The starting design is a nanobody against ornithine decarboxylase antizyme from Caenorhabditis. Both chains are numbered sequentially, without an antibody numbering scheme.

Target: MPNETRAIVSAVSPNWQVGAINEKTLALMVPHDQPVLGISKKNFVDLLEFAEDKLEMERVLAIFEKSRINPTEGFPRTLRYVGFRPYAIDEHPASFPADKYFIMSYKV

Starting nanobody: QVQLQESGGGLVQAGGSLRLSCAASGSSIEDDTVGWYRQAPGKQREFVAISLFEYTEYAGSVKGRFTISRDNAKNTVYLQMNSLEPEDTAVYYCNVQTLRGDYWGQGTQVTVSA

Predicted starting complex, target first:
């Protein structure tokens, strides 16, 4: 993972992990208890623009532990207003099966 | 660019254990999706195990017997194979999927005798 990519994700939140699913799909591991007001909206938008323009990603995933998240409120709801949508369960990466993980996807 | 080298294969009797290693060079793989696949003679390559960070999944036929792990300090991926069966006989391939591309090792032979 390039140092610049880690720095941009860390500027959004130091508690998020960033990983590669493949060459077209970036994964963000988001804590289940991520506060709605706990991140800079500007820094998050900058991350999405960086993923599109510099990394040439097709998709960014926000990945949550399913048993500990309510997808209709809190941070997942905030992600819908940014343009994230629930990811189809049959498209989940193999590392993140739909019985254990809730995933939201942003198509860049 | 990532280069991958598998080792640790060999001949083992049924019920035995082996630990496969996959050493990566060129760049760090700690934030990349890594996996193990296998190909028996005359068959297609099949999924065995996959991991990103602590998140892992296994093929149903190996679940409970095989464990994928990493040592990021050594830039190395492992497959611990326990309770081996003759049906596990195959060439085992390491795979790393990065933001820059999809990389494969040359494979290591595992042969399980009855």
């Amino acid at each position: 993972m390039p140092n610049e990519t880690r720095a941009i994700v860390s500027a959004v939140s130091p508690n998020w992990q960033v990983g590669a699913i493949n060459e077209k799909t970036l994964a963000l591991m988001v804590p289940h208890d991520q506060p709605v007001l706990g991140i800079s909206k500007k820094n998050f938008v900058d991350l999405l623009e960086f993923a599109e323009d510099k990394l040439e990603m097709e998709r960014v995933l926000a990945i949550f532990e399913k048993s500990r998240i309510n997808p209709t409120e809190g941070f997942p709801r905030t992600l819908r207003y940014v343009g994230f949508r629930p990811y189809a369960i049959d498209e989940h990466p193999a590392s993140f099966p739909a019985d254990k993980y809730f995933i939201m996807s942003y198509k860049v | 660019q990532v280069q991958l080298q598998e080792s640790g294969g060999g001949l083992v009797q049924a019920g035995g254990s082996l630990r496969l290693s996959c050493a990566a060079s060129g760049s760090s793989i700690e934030d990349d999706t890594v996996g193990w696949y296998r190909q028996a003679p005359g068959k297609q390559r099949e999924f065995v195990a996959i991991s990103l960070f602590e998140y892992t999944e296994y093929a149903g036929s190996v679940k409970g017997r095989f464990t994928i792990s990493r040592d990021n300090a050594k830039n190395t991926v492992y497959l611990q194979m326990n309770s081996l069966e003759p049906e596990d006989t195959a060439v085992y391939y390491c795979n790393v999927q990065t933001l820059r591309g999809d990389y494969w090792g040359q494979g290591t032979q595992v042969t399980v005798s009855a």

The nanobody's CDR1 pairs backbone to backbone with target Ala20 and forms salt bridges to target Arg6. CDR2 covers the target's Gln17–Gly19 strand, Met29 and the loop around Phe96, while CDR3 reaches target Met1, Glu23 and Met57. All structures and binding effects here are computed estimates, with nothing measured.

## Trial 1: Position 50

Problem: How does Ile50Tyr affect recognition of the target?

Solution: Predicted recognition suffers badly. The binder's Ile50 rests against target Ala94, but with tyrosine no reliable complex emerges. The long ring probably lacks room beside this loop.

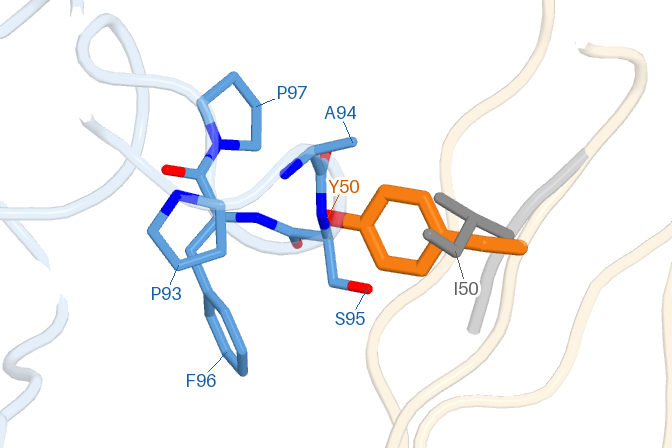
Ile50Tyr overlaid on the earlier pose near target Ala94, with the old side chain gray, the new one orange and target residues blue. Here and below, any dashes link polar atoms that lie close in one sampled model; some don't hold up in repeat predictions, and the text doesn't count them.

## Trial 2: Position 99

Problem: Does Leu99Phe raise binding?

Solution: No, it sharply lowers predicted binding. Leucine touches target Met1, Ala20, Leu26, Leu55 and Met57, whereas phenylalanine leaves the binder's placement uncertain. This hydrophobic patch may not accommodate a rigid ring.

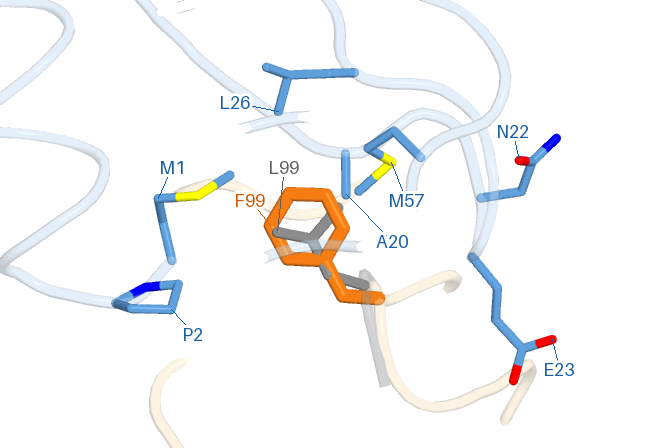
Leu99Phe with target Met1, Ala20, Leu26 and Met57.

## Trial 3: Positions 50 and 97

Problem: Would Ile50Val with Gln97Lys compromise the binder's hold?

Solution: Unlikely; the modelled hold tightens greatly, and this becomes the current lead. Val50 keeps target Ala94 and adds Ser95, which the binder's Glu57 now also touches. Lys97 lies against target Asn22, which glutamine only grazed. The shorter valine may let the target's loop settle closer, but neither replacement can be credited alone.

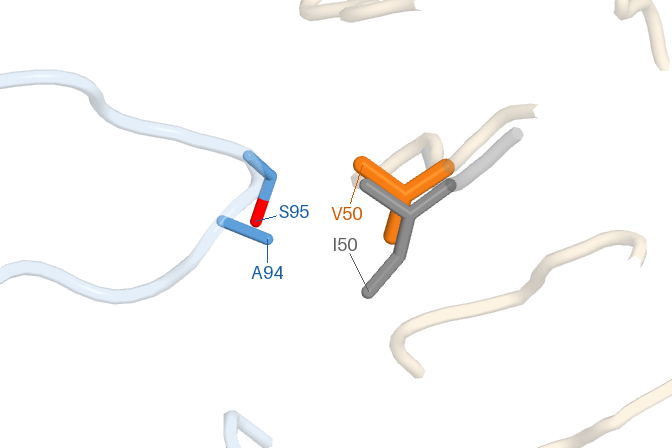
Ile50Val beside target Ala94 and Ser95.

## Trial 4: Position 99

Problem: Is Leu99Val affinity-enhancing, affinity-reducing or affinity-neutral?

Solution: It is predicted to enhance affinity and joins the current lead. Valine keeps target Met1 and Met57 while giving up Ala20, Leu26 and Leu55, so extra contact cannot explain the gain. Together with the phenylalanine result, this suggests a cramped site that suits a compact side chain.

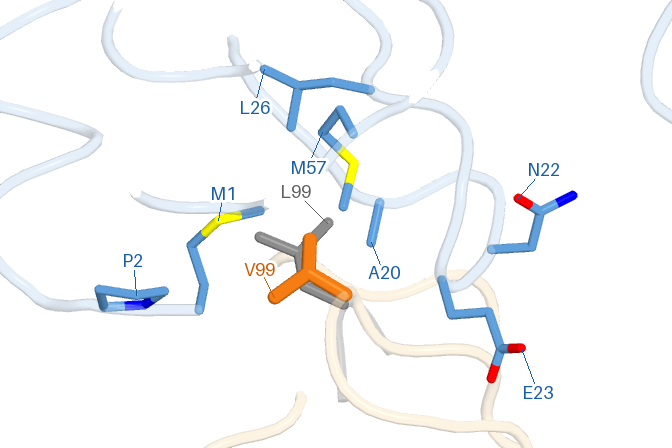
Leu99Val with target Met1, Leu26 and Met57.

## Trial 5: Positions 52 and 55

Problem: What do Leu52Trp and Tyr55His together do to recognition?

Solution: Computed recognition falls steeply. In the current lead, Leu52 sits against target Gly19 and Phe96, and Tyr55 against target Met29, Phe96 and Tyr101. The variant has no dependable pose. Tryptophan may crowd the interface, though its effect cannot be separated from histidine's.

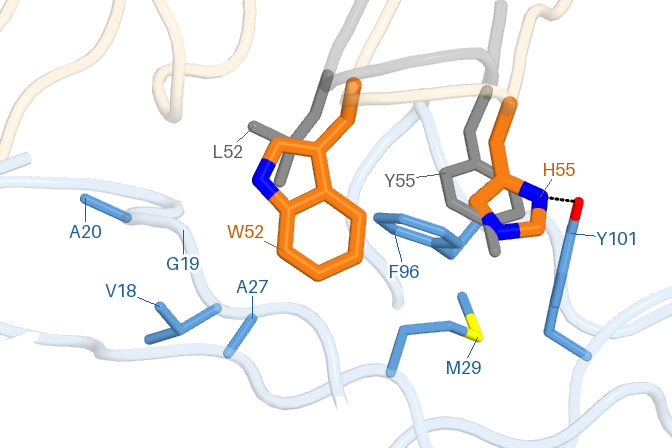
Leu52Trp and Tyr55His near target Gly19, Met29, Phe96 and Tyr101.

## Trial 6: Position 52

Problem: Does Leu52Phe strengthen binding?

Solution: No, expected binding is far weaker. Leucine's fit against target Gly19 and Phe96 gives way to an unresolved arrangement. Phenylalanine is also hydrophobic, so size or shape is the likelier obstacle.

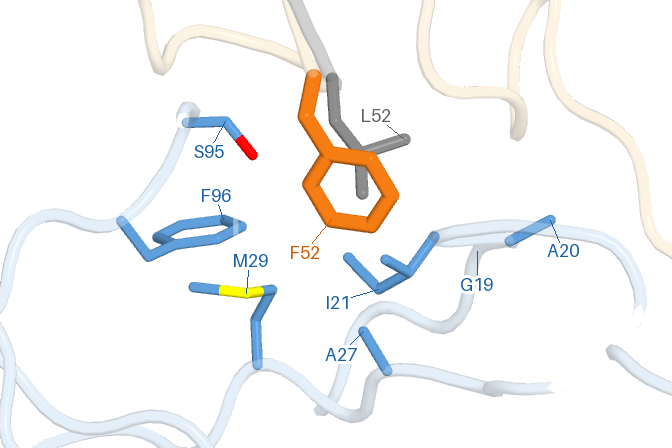
Leu52Phe near target Gly19 and Phe96.

## Trial 7: Position 50

Problem: Is Val50Tyr likely to loosen the hold?

Solution: Yes, the predicted hold loosens greatly. Tyrosine still touches target Ala94 but loses Ser95. The binder's Glu57 also parts from target Ser95 and Pro97, and its Glu30 loses the salt bridge to target Arg6. Such scattered losses suggest that the ring shifts the whole nanobody.

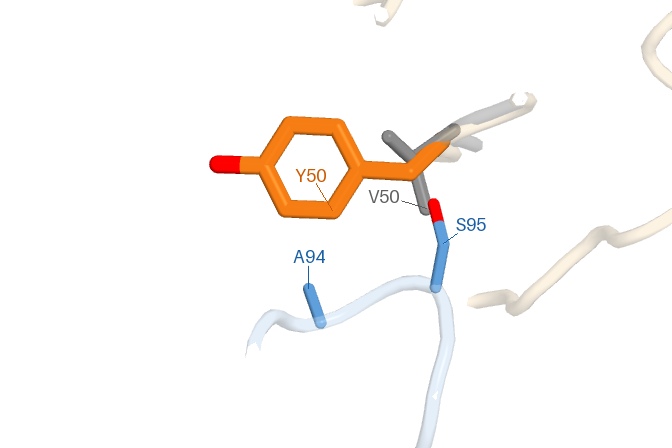
Val50Tyr beside target Ala94 and Ser95.

## Trial 8: Position 52

Problem: Does Leu52Val count as enhancing, reducing or neutral for affinity?

Solution: Strongly affinity-reducing, by prediction, with no convincing bound structure. Valine is shorter and branches closer to the backbone, so it may fail to span target Gly19 and Phe96 as leucine does.

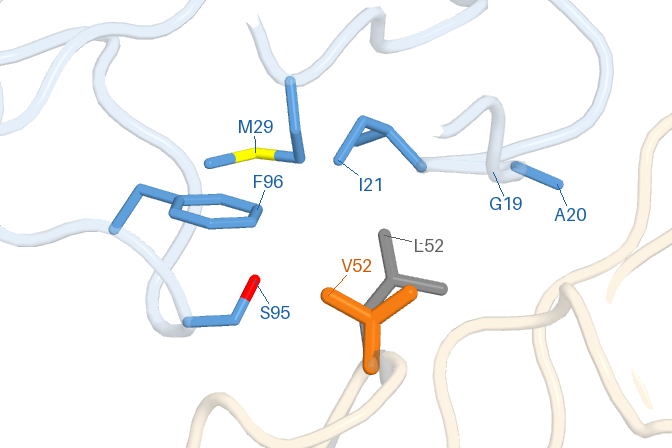
Leu52Val near target Gly19 and Phe96.

## Trial 9: Position 52

Problem: How does recognition respond to Leu52Gly?

Solution: Modelled recognition deteriorates sharply, and the pose is uncertain. Glycine removes the side chain that met target Gly19 and Phe96 and may make CDR2 floppier. With larger and smaller residues both faring poorly, the site seems to need leucine's particular shape.

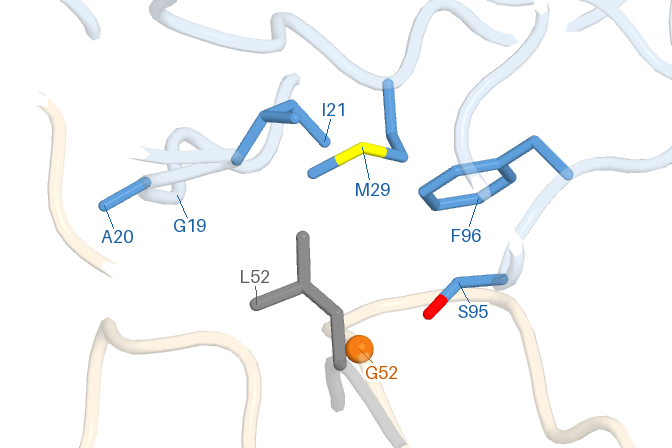
Leu52Gly overlaid on the earlier pose near target Gly19 and Phe96.

## Trial 10: Position 100

Problem: Does Arg100Lys increase binding?

Solution: No, predicted binding is essentially flat, and arginine stays. It only brushes target Pro2 and Glu23, and lysine brushes Glu23. Keeping the charge at such a peripheral position plausibly changes little.

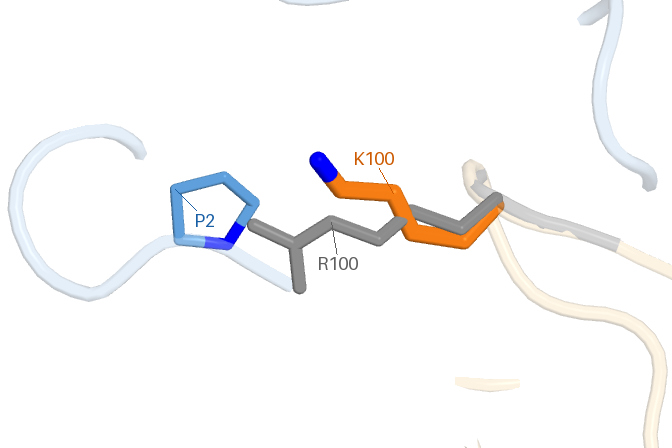
Arg100Lys near target Pro2.

## Trial 11: Positions 57 and 98

Problem: Would Glu57Phe with Thr98Trp weaken the hold?

Solution: Yes, the expected hold is much weaker, with no trustworthy pose. Glu57 touches target Ser95 and Pro97 and forms a salt bridge to target Lys100, which phenylalanine cannot make. Thr98 pairs its backbone with that of target Glu23, a bond that tryptophan's bulk might disturb. Either replacement, or both, could be responsible.

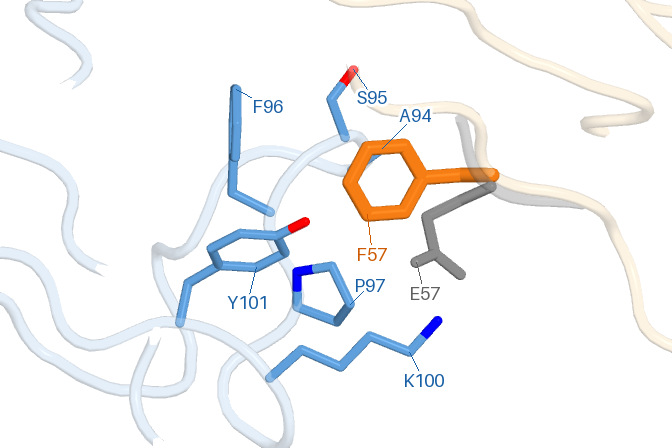
Glu57Phe overlaid on the earlier pose near target Ser95, Pro97 and Lys100.

## Trial 12: Position 55

Problem: Is Tyr55Lys enhancing, reducing or neutral for affinity?

Solution: Affinity-enhancing in the prediction, and the current lead takes it on. Lysine gives up tyrosine's contacts with target Met29 and Tyr101, keeps Phe96, and forms a salt bridge to target Glu65. The binder's Phe53 gains target Ala27 and Phe96, and its Glu57 now also rests against target Lys100. The new charge pair and closer packing probably both help.

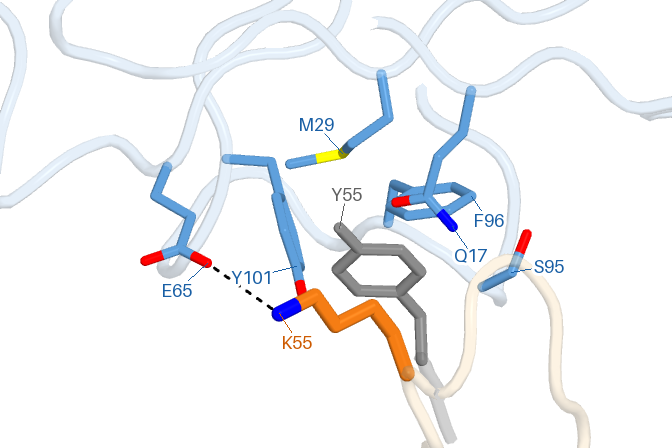
Tyr55Lys with target Met29, Glu65, Phe96 and Tyr101.

## Trial 13: Position 53

Problem: What is the effect of Phe53Asn on recognition?

Solution: Predicted recognition drops heavily, and no clear binding mode remains. The binder's Phe53 covers target Gln17, Val18, Gly19, Ala27, Met29 and Phe96. Small, polar asparagine is presumably a poor cover for this largely nonpolar surface.

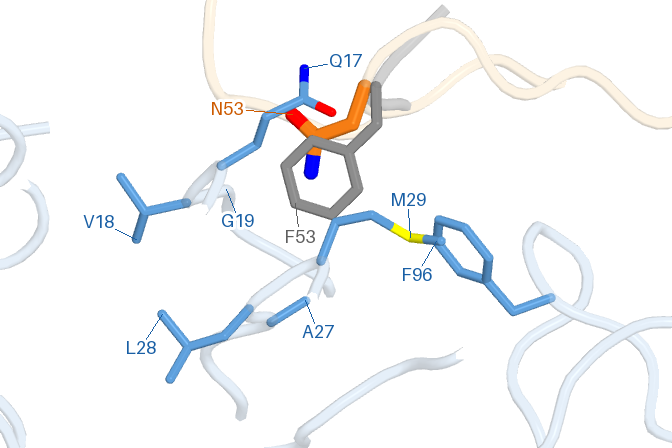
Phe53Asn overlaid on the earlier pose near target Gln17–Gly19, Met29 and Phe96.

## Trial 14: Position 100

Problem: Does Arg100Lys raise binding in the current lead?

Solution: No, computed binding barely moves, and arginine is kept. Here it hydrogen-bonds to the backbone of target Lys54 and Leu55, whereas lysine only skims target Glu23. Those bonds apparently contribute little.

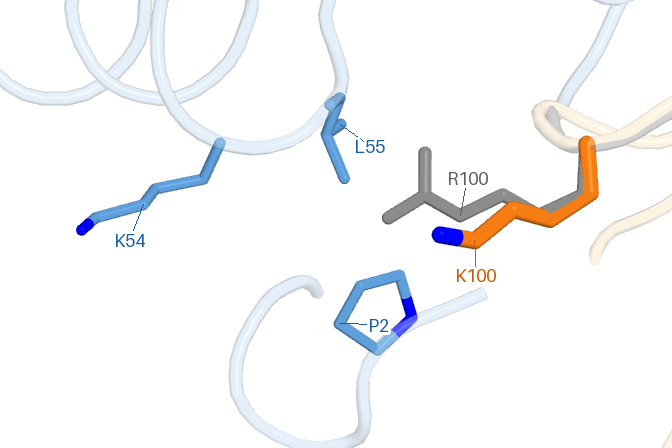
Arg100Lys near target Pro2, Lys54 and Leu55.

## Trial 15: Positions 53 and 97

Problem: Would Phe53Thr with Lys97Val compromise the hold?

Solution: Yes, severely in the model, which cannot place the variant reliably. Threonine removes the ring covering target Gly19, Met29 and their neighbours, while valine may fall short of lysine's contact with target Asn22. The asparagine result makes losing the ring a plausible cause, but this trial does not isolate it.

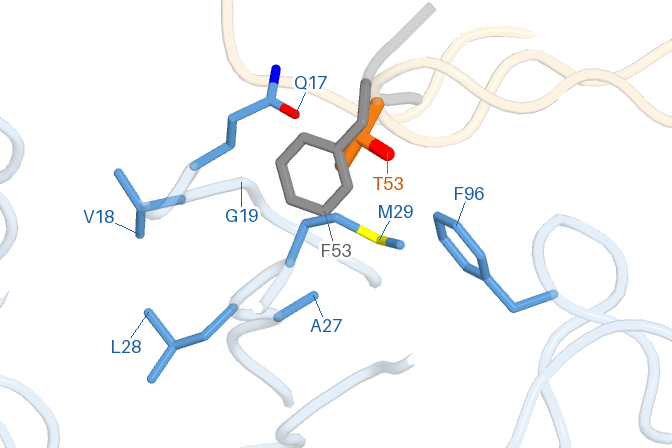
Phe53Thr overlaid on the earlier pose near target Gln17–Gly19, Met29 and Phe96.

## Trial 16: Positions 33 and 102

Problem: Is Thr33Lys with Asp102Met affinity-enhancing, affinity-reducing or affinity-neutral?

Solution: The pair is predicted to reduce affinity greatly and yields no credible pose. Thr33 hydrogen-bonds to the backbone of target Ala20 through both its own backbone and its side chain, while Asp102 hardly meets target Glu23. Replacing threonine's hydroxyl with a long, charged chain is the likelier cause, though neither replacement is tested alone.

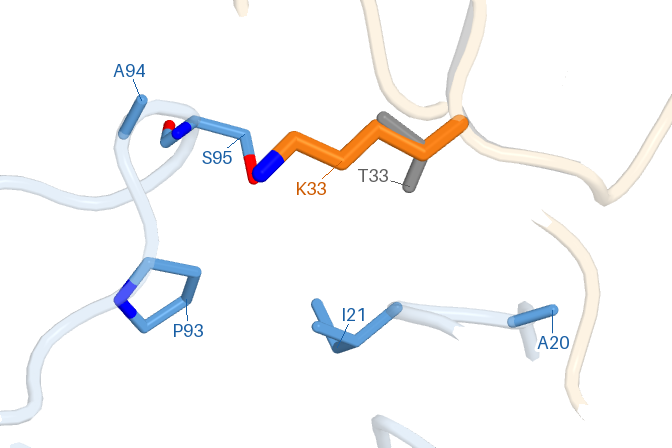
Thr33Lys overlaid on the earlier pose near target Ala20 and Ile21.

## What this target wants

The best design carries Ile50Val, Tyr55Lys, Gln97Lys and Leu99Val. It is predicted to bind far better than the start, with a confidently modelled interface.

Final nanobody: QVQLQESGGGLVQAGGSLRLSCAASGSSIEDDTVGWYRQAPGKQREFVAVSLFEKTEYAGSVKGRFTISRDNAKNTVYLQMNSLEPEDTAVYYCNVKTVRGDYWGQGTQVTVSA

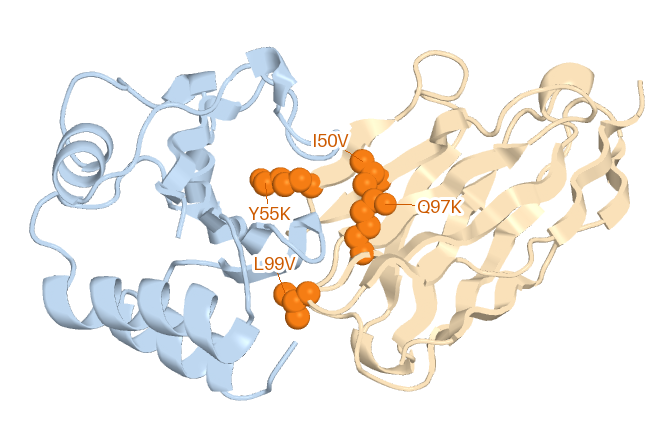
The final complex, with the target pale blue, the binder pale orange and side chains that differ from the start as orange spheres.

The predictions favor a closely fitted hydrophobic centre in CDR2: leucine at 52 against target Gly19 and Phe96, and phenylalanine at 53 across the adjoining strands. They prefer compact valine at 99, against target Met1 and Met57. Valine at 50 and lysine at 97 are supported as a pair.

Around this centre, the favored design matches charges. Binder Lys55 meets target Glu65, binder Glu57 meets target Lys100, and binder Glu30 and Asp31 meet target Arg6. Binder Asp31 and Thr33 hydrogen-bond to target Ala20, and binder Thr98 to target Glu23. Of these binder positions, only 55 is tested alone. Binder position 100 accepts arginine or lysine.

The predictions argue against aromatic rings at 50, 52 and 99, against shrinking Leu52, and against small polar residues at 53.